The target is a Lar family restriction alleviation protein from Enterobacteriaceae.

Target sequence: MKQSELPKCPTCGQTVEYFAKEGRWSGVAEIRCFGHHRIGSHFAAGDKHGVRERLIREWHEMTENVNREKNS

Starting antibody Fv, numbered sequentially along each chain: VH: EVQLVESGGGLMRPGGSLKLSCAASGFTLRIYEMSWVRQTPEKRLEWVAYINRGGTDAYYADTEKGRFTISRDNAKNTLYLQLSSLKIEDTAMYYCVRDGSFFGEGWYWGQGTSVTVSS VL: DIKMTQSPSSMYASLGERVTFTCKASQDVYGYLSWFQQRPGKSPKTLIYRANELADGVPSRFSGSGSGQDYSLTISSLEYEDMGVYFCLQDFFLPFTFGGGTKLELK

Here is the predicted structure of the unmutated complex.
């Protein structure tokens, strides 16, 4: 899935961005809105692509679940 | 209310094994990264292990790498730490910790379970 | 590994005083810095996460600041219940590493 197609934040409705920073041994990746809402994951150095794909999938799943609960 | 309740600690001889459990209630474990952290008798805090939300990735501190295994059963809302080849320096209070969250929450600490390794 | 240095190792303060704890990382931790309070006989409790975010249920007299390698925790007016040990943590890079703690005692 492409980053430009990420669902908006279910709490504040804003677009979200993908962030990742990799150091020598490990890194952090996040999908976040400008507020305080985010989902993050740690990853071993070299797994930057893998963590991105997992985090995008997790964001889709979590936002779908939140929207479903709102509409029930 | 949110609770993390660790169990399975005890007194062991060097070389022994224990499996620690952490029962989560008041929240859905599946949406959180989790860690184990221990506090030595000298009161130093040491991170032990991390596991991602799906349980597909786990990372370990070098001092226990290859001896401990972190796992989770999201259907049972439970985190585990398998301790093997125990050493005297593994003596500590072991805490279950809820790490990063969907809504930007900080770490949440359990009550701890005591592990003592002695000859 | 990132070394987290807390200074001082202990301090004394009177009720109502402003108290500041410091924590220095051996390299930039990008604001992934938490502060915990441990009261005698209790598990640690999160006060501040992400350098300056107040955890739920924590009194507003607690605040965090800092960036890069240098971080601070402030209690604006010390209360009796604030006695205990204060730890910092960086959780940007694996392994996650803690400071050695600062013990706060009533003068």
């Amino acid at each position: 899935m492409k980053q430009s197609e990420l669902p908006k934040c279910p709490t504040c409705g804003q677009t979200v961005e993908y962030f990742a920073k990799e150091g020598r041994w490990s890194g952090v990746a996040e999908i976040r809105c400008f507020g305080h809402h985010r989902i993050g994951s740690h990853f071993a150095a070299g797994d930057k692509h893998g963590v991105r794909e997992r985090l995008i999938r997790e964001w889709h799943e979590m936002t779908e679940n939140v929207n479903r609960e709102k509409n029930s | 209310e949110v609770q993390l309740v660790e169990s399975g600690g005890g007194l062991m001889r060097p070389g022994g094994s224990l499996k620690l459990s952490c029962a989560a209630s008041g929240f859905t474990l599946r949406i959180y990264e989790m860690s184990w952290v221990r506090q030595t008798p000298e009161k130093r805090l040491e991170w032990v292990a991390y596991i991602n939300r799906g349980g597909t990735d786990a990372y370990y501190a070098d001092t226990e790498k290859g001896r401990f295994t972190i796992s989770r059963d999201n259907a049972k809302n439970t985190l585990y730490l398998q301790l093997s080849s125990l050493k005297i320096e593994d003596t500590a209070m072991y805490y279950c910790v809820r790490d990063g969250s969907f809504f930007g929450e900080g770490w949440y600490w359990g009550q701890g379970t005591s592990v003592t390794v002695s000859s | 590994d990132i070394k987290m240095t807390q200074s001082p190792s202990s301090m004394y303060a009177s009720l109502g005083e402003r108290v500041t704890f410091t924590c220095k990382a051996s390299q930039d931790v990008y604001g992934y810095l938490s502060w915990f309070q441990q009261r005698p006989g209790k598990s640690p409790k999160t006060l501040i996460y992400r350098a300056n975010e107040l955890a739920d249920g924590v009194p507003s007299r607690f605040s965090g600041s800092g960036s890069g390698q240098d971080y601070s925790l402030t209690i604006s007016s010390l209360e009796y219940e604030d006695m205990g040990v204060y730890f910092c943590l960086q959780d940007f890079f694996l392994p996650f590493t803690f400071g050695g703690g600062t013990k706060l005692e009533l003068k």

All structures and changes in binding described here are predictions, not measurements.

## Design 1: heavy S101L

Heavy S101, in CDR-H3, only grazes target R38 and I39. With leucine there, the design comes out about level with the starting antibody, which remains the template for further edits. The leucine rests against target I39, and contacts appear elsewhere with target H36 and W25, but the added packing brings no clear predicted benefit.

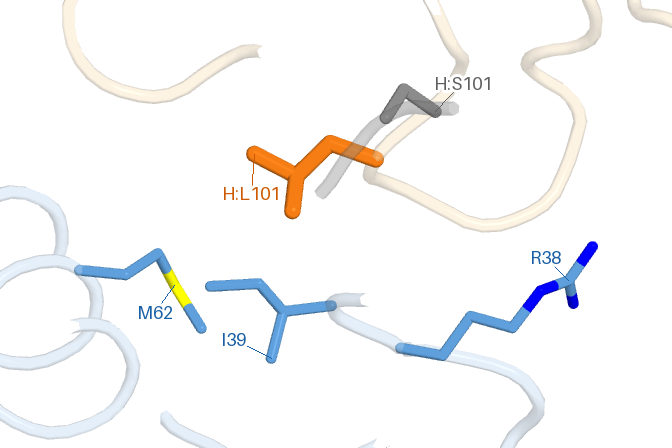
Heavy S101L, with the old side chain in gray, the new one in orange and target R38, I39 and M62 in blue. In every panel, a dashed line is a polar contact in that particular model; the description keeps to bonds found in a majority of the models.

## Design 2: light R50N

Light R50, in CDR-L2, forms a salt bridge with target E30, but also lies against target R38 and near target R32, both positive like itself. Changing it to asparagine puts the design behind in the prediction. No reliable pose emerges. In this setting, losing the salt bridge may cost more than relieving the repulsion gains.

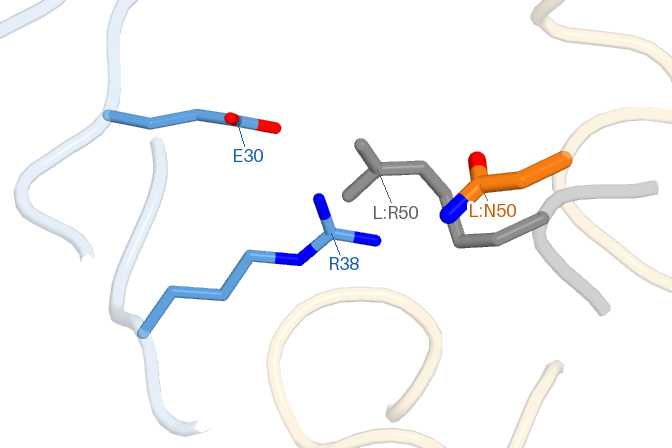
Light R50N with target E30 and R38.

## Design 3: heavy F103Q

Glutamine replaces a CDR-H3 phenylalanine that brushes target T11, H36, H37 and R38. The prediction is essentially unchanged, and the edit is not kept. The glutamine just reaches target R38, neighboring heavy F102 trades target M62 for V28, E30 and G40, and light R50 loses its salt bridge. The ring at heavy 103 appears dispensable.

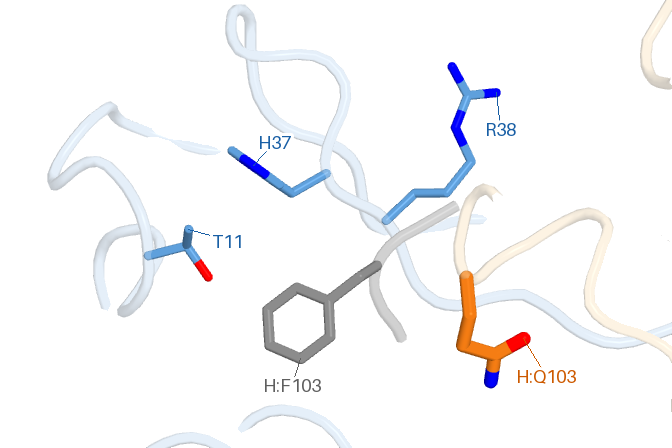
Heavy F103Q beside target T11, H37 and R38.

## Design 4: heavy E33D

Heavy E33, in CDR-H1, hydrogen-bonds to the backbone of target H42, and aspartate offers the same charge on a shorter side chain. The design ties with the template, which stays. The aspartate only skims target G40 and S41, and heavy Y50 loses its own bond to the target H42 backbone. These particular bonds seem expendable, at least while the acid remains.

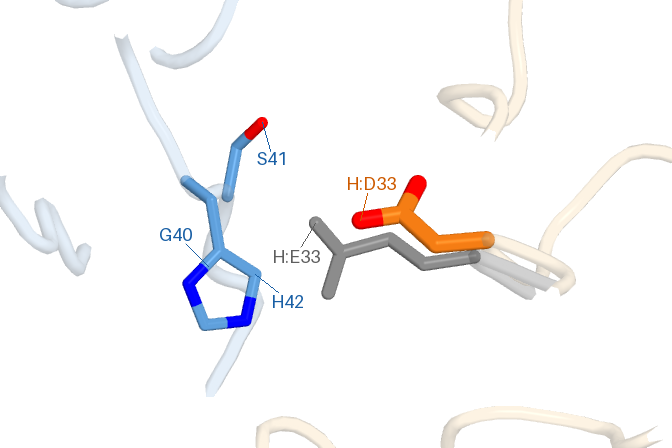
Heavy E33D near target G40, S41 and H42.

## Design 5: heavy Y50S + heavy G104Y + light Y32S

Two tyrosines become serines: heavy Y50 in CDR-H2, which lies against target H42 and bonds to its backbone, and light Y32 in CDR-L1, which touches target V28 and bonds to target E30. Heavy G104, in faint contact with target H36 and R38, becomes tyrosine. The design comes out far behind, without a dependable pose. Lost aromatic packing or a crowded CDR-H3 could be responsible, but the edits cannot be separated.

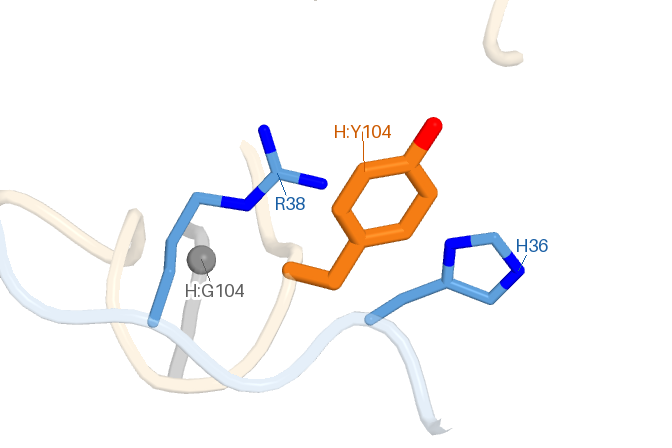
Heavy G104Y with target H36 and R38.

## Design 6: heavy E33L

Leucine replaces the heavy-chain glutamate that bonds to the target H42 backbone. The prediction places this design behind the template and leaves its pose uncertain. Since aspartate is tolerated, the likely problem is a nonpolar side chain where a polar, perhaps acidic, one fits.

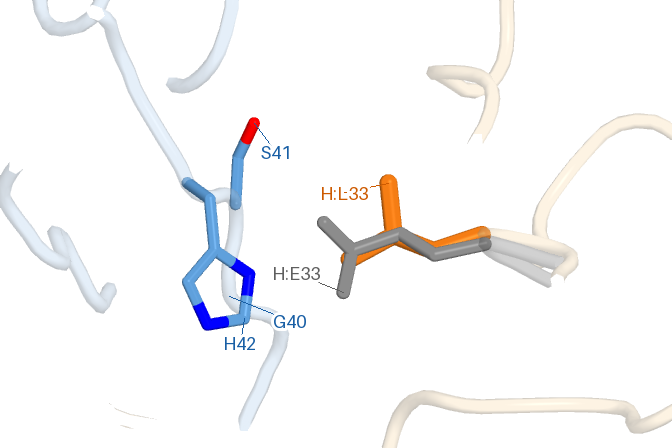
Heavy E33L beside target G40, S41 and H42.

## Design 7: heavy S101L + heavy F103Q + light R50N

Three edits already tried singly now come together. Heavy S101 and F103 make only glancing contact around target R38, while light R50 presses against that arginine and pairs with target E30. The combination comes out ahead in the prediction and becomes the template.

Heavy L101 now lies along target R38, G40, S41 and H42. Backbone-to-backbone hydrogen bonds join it to target G40 and join heavy Q103 to target R38. Light N50 and the backbones of heavy G100 and E105 also bond to target R38. Plausibly, removing the binder's arginine lets the target's arginine settle among polar partners while CDR-H3 pairs with the target strand. None of these edits helps alone, so the gain appears cooperative.

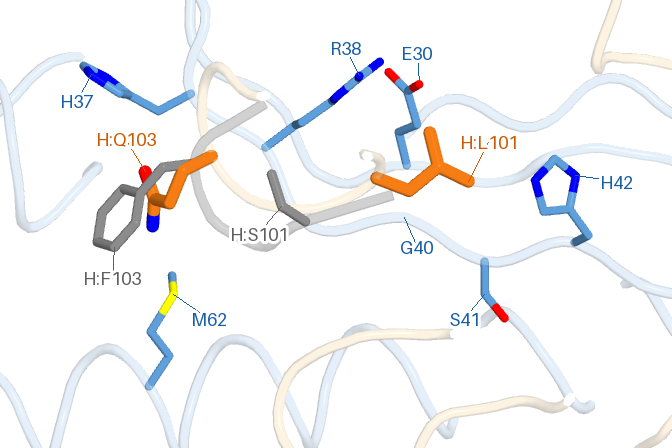
Heavy S101L + heavy F103Q, with the old binder laid onto the new pose, among target E30, H37, R38, G40, S41, H42 and M62.

## Design 8: light Y32H

In the new template, light Y32 nestles against target F19, V28 and E30 and hydrogen-bonds to that glutamate. Histidine in its place leaves the design far behind. There is no trustworthy pose to inspect, but the smaller ring probably cannot both cover the nonpolar patch and reach the acid.

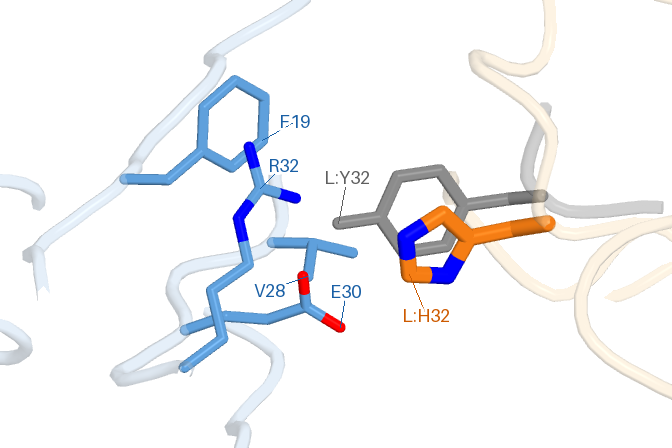
Light Y32H facing target F19, V28, E30 and R32.

## Design 9: heavy E33A

Heavy E33 now touches and hydrogen-bonds to target S41, and this edit trims it to alanine. The design falls far behind in the prediction, with its placement unresolved. Together with the aspartate and leucine results, this suggests that the carboxylate matters more than the exact side-chain length.

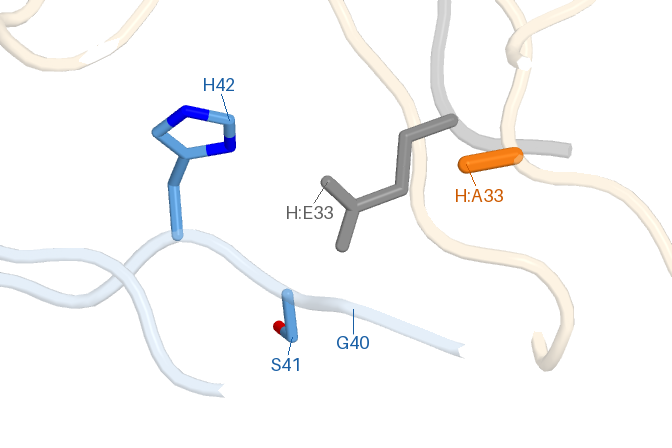
Heavy E33A with target G40, S41 and H42.

## Design 10: light N50I

Light N50, which hydrogen-bonds to target R38, becomes isoleucine. This design comes out far behind. The isoleucine finds no lasting contact, heavy G100 and L101 let go of target R38, and heavy L101 loses its backbone bond to target G40. New light-chain contacts with target G23 and W25 do not compensate. The asparagine probably helps position target R38 for CDR-H3.

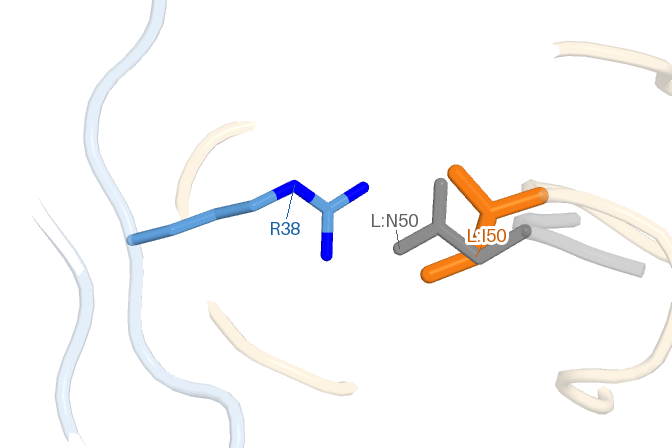
Light N50I next to target R38.

## Design 11: light Y32F

Phenylalanine keeps the ring that meets target F19, V28 and E30, without the hydroxyl that bonds to the glutamate. The prediction puts it far behind the template. The ring retains only target V28, while heavy E105 and light N50 lose their bonds to target R38, and light E53 its bond to target H36. The hydroxyl seems to anchor a wider polar network.

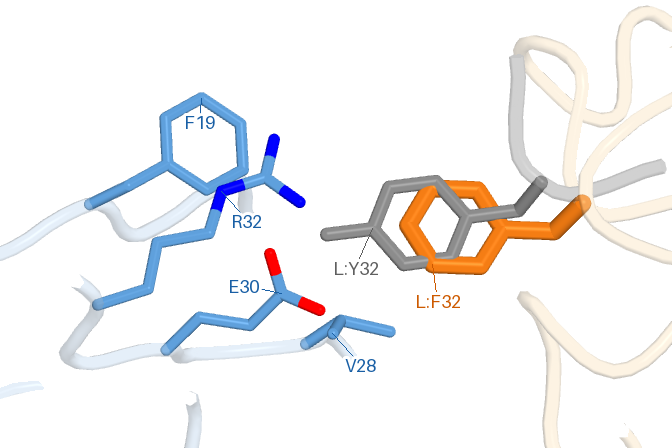
Light Y32F beside target F19, V28, E30 and R32.

## Design 12: heavy Y59F

Heavy Y59, in CDR-H2, rests on target F43 and A44 and hydrogen-bonds to the latter's backbone. With its hydroxyl removed, the design comes out ahead and becomes the template.

The phenylalanine keeps both packing partners, and the pose shifts. Heavy F102 gains target V28, E30 and G40, while heavy E33 and Y50 lose their bonds to target S41. Releasing the hydroxyl's bond may let the antibody settle differently, though these mixed changes do not fully explain the gain. The same substitution thus has opposite predicted effects here and at light 32.

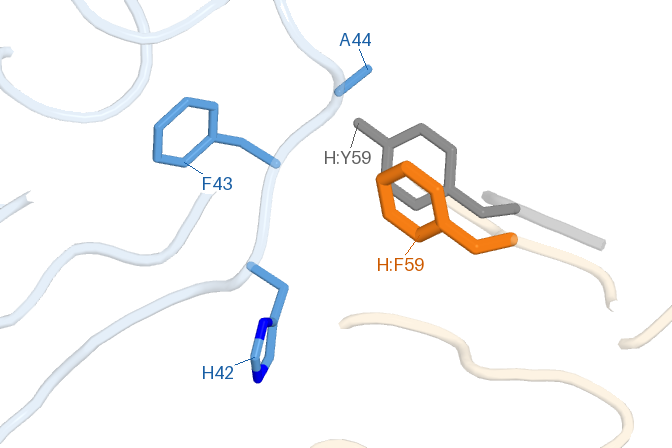
Heavy Y59F with target H42, F43 and A44.

## Design 13: heavy F59W + light Y32I + light F93L

Heavy F59, on target F43 and A44, grows to tryptophan. Aliphatic side chains replace light Y32, on target F19, V28 and E30, and light F93, which in CDR-L3 spans target K21, E22, G23, S26 and G27. The result lands far behind in the prediction. Tryptophan keeps the same partners, but isoleucine scarcely reaches target F19 and V28, and leucine holds only target G27. The light-chain losses are the likelier cause, although neither is isolated.

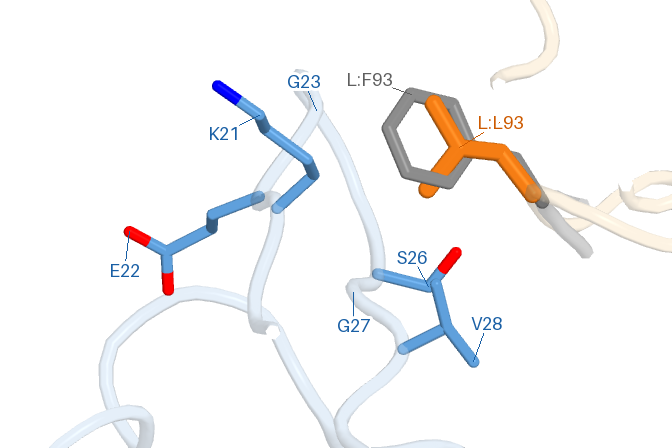
Light F93L near target K21, E22, G23, S26, G27 and V28.

## Design 14: heavy R53W

Heavy R53, in CDR-H2, hydrogen-bonds to the target G40 backbone and forms a salt bridge with target E58 on a helix. Tryptophan here comes out far behind, and no convincing pose is found. A bulky, neutral ring presumably cannot link strand and helix as the flexible, charged arginine does.

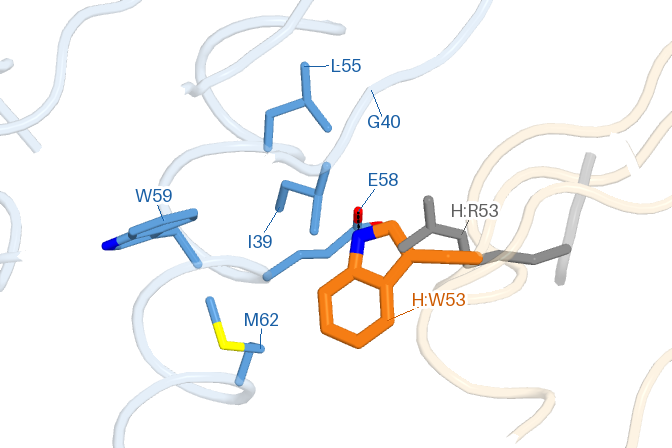
Heavy R53W among target I39, G40, L55, E58, W59 and M62.

## Design 15: light Y32G

Glycine replaces the tyrosine that covers target F19 and V28 and bonds to target E30. The design finishes far behind the template. The glycine makes no stable contact, light Y30 loses target F19, and heavy F102 loses target S41 and H42, although heavy E33 and Y50 regain hydrogen bonds. The site again appears to need both ring and hydroxyl.

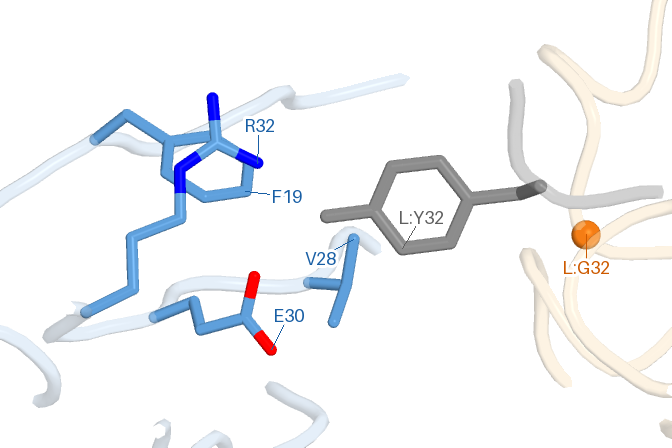
Light Y32G with target F19, V28, E30 and R32.

## Design 16: light F92M

Light F92, in CDR-L3, sits against target K21 and V28. Methionine there comes out behind in the prediction. It keeps both partners and adds target F19, but light F93 slips off target E22 and S26, and heavy F102 off target I39. The rigid ring may brace its neighbors better than a flexible chain can.

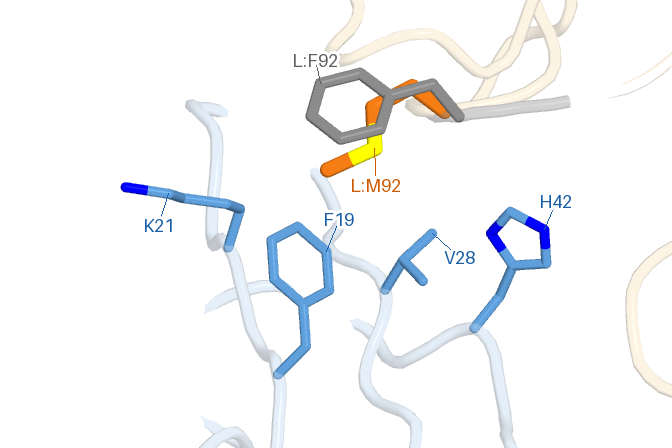
Light F92M beside target F19, K21, V28 and H42.

## Design 17: heavy F59N + heavy L101F + light F93P

Asparagine replaces heavy F59 on target F43 and A44. Phenylalanine replaces heavy L101, which in this template only brushes target E30, R38 and H42. Proline replaces light F93 on the target turn between K21 and G27. The design comes out far behind, with no settled pose. Two lost rings, added bulk in CDR-H3 or a constrained CDR-L3 backbone could each contribute.

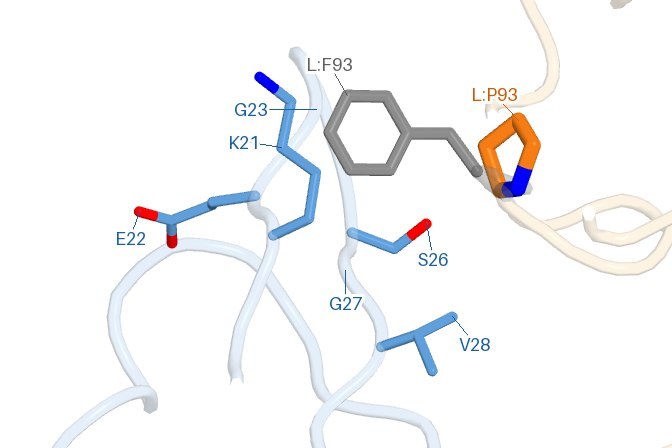
Light F93P with target K21, E22, G23, S26, G27 and V28.

## Design 18: heavy F102Y

Heavy F102 lies across target V28, E30 and I39 through H42, and this edit adds a hydroxyl to it. The design comes out ahead in the prediction and becomes the template. The tyrosine sits against target I39 and M62, while heavy E33 regains its bond to target S41 and heavy Y50 bonds to the target H42 backbone. No hydrogen bond from the new hydroxyl to the target appears, so it may act indirectly, by favoring a ring position toward the helix.

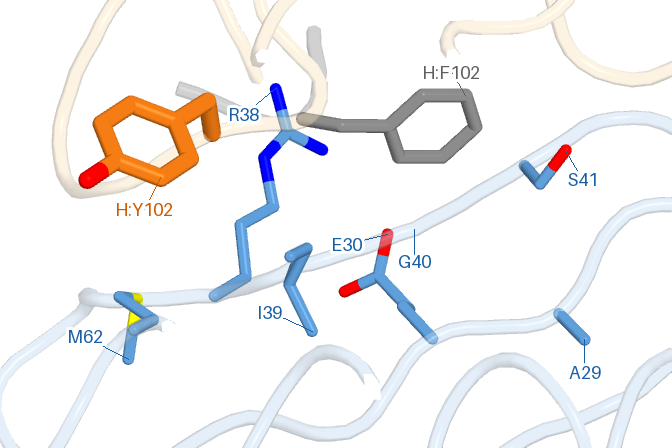
Heavy F102Y among target A29, E30, R38, I39, G40, S41 and M62.

## The final design and what the target wants

Design 18 is the best overall, far ahead of the starting antibody in the prediction. It carries heavy Y59F + heavy S101L + heavy F102Y + heavy F103Q + light R50N.

Final sequence: VH: EVQLVESGGGLMRPGGSLKLSCAASGFTLRIYEMSWVRQTPEKRLEWVAYINRGGTDAFYADTEKGRFTISRDNAKNTLYLQLSSLKIEDTAMYYCVRDGLYQGEGWYWGQGTSVTVSS VL: DIKMTQSPSSMYASLGERVTFTCKASQDVYGYLSWFQQRPGKSPKTLIYNANELADGVPSRFSGSGSGQDYSLTISSLEYEDMGVYFCLQDFFLPFTFGGGTKLELK

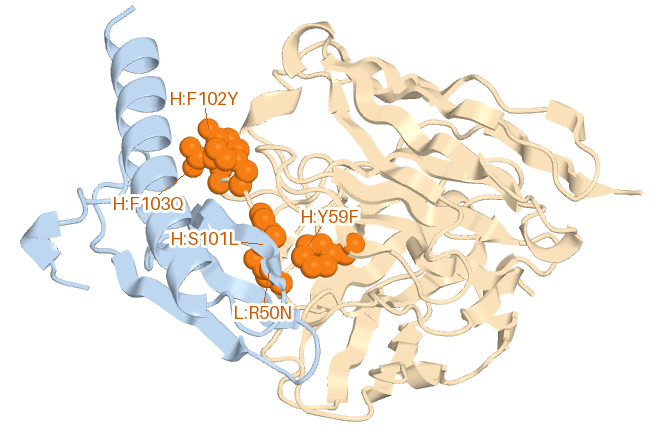
The whole final complex, with the target in pale blue, the binder in pale orange and side chains that differ from the start as orange spheres.

The predictions favor a CDR-H3 that pairs backbone to backbone with the target strand at R38 and G40, with polar partners gathered around that arginine. Heavy L101, heavy Q103 and light N50 provide this as a set and are best kept together. Farther along the strand, the predictions favor an acid at heavy 33 near target S41, and arginine at heavy 53 to link target G40 and E58.

Aromatic side chains carry much of the surrounding interface. The clearest preference is for tyrosine at light 32, with its ring on target F19 and V28 and its hydroxyl on target E30. Tyrosine is also favored at heavy 102, against target I39 and M62. Phenylalanine is favored at heavy 59, on target F43 and A44, and at light 92, on target K21 and V28. Heavy Y50 and light F93 look worth keeping, though they are edited only in combinations.

The predictions argue against replacing light Y32, even with phenylalanine, and against nonpolar residues at heavy 33, isoleucine at light 50, tryptophan at heavy 53 and methionine at light 92.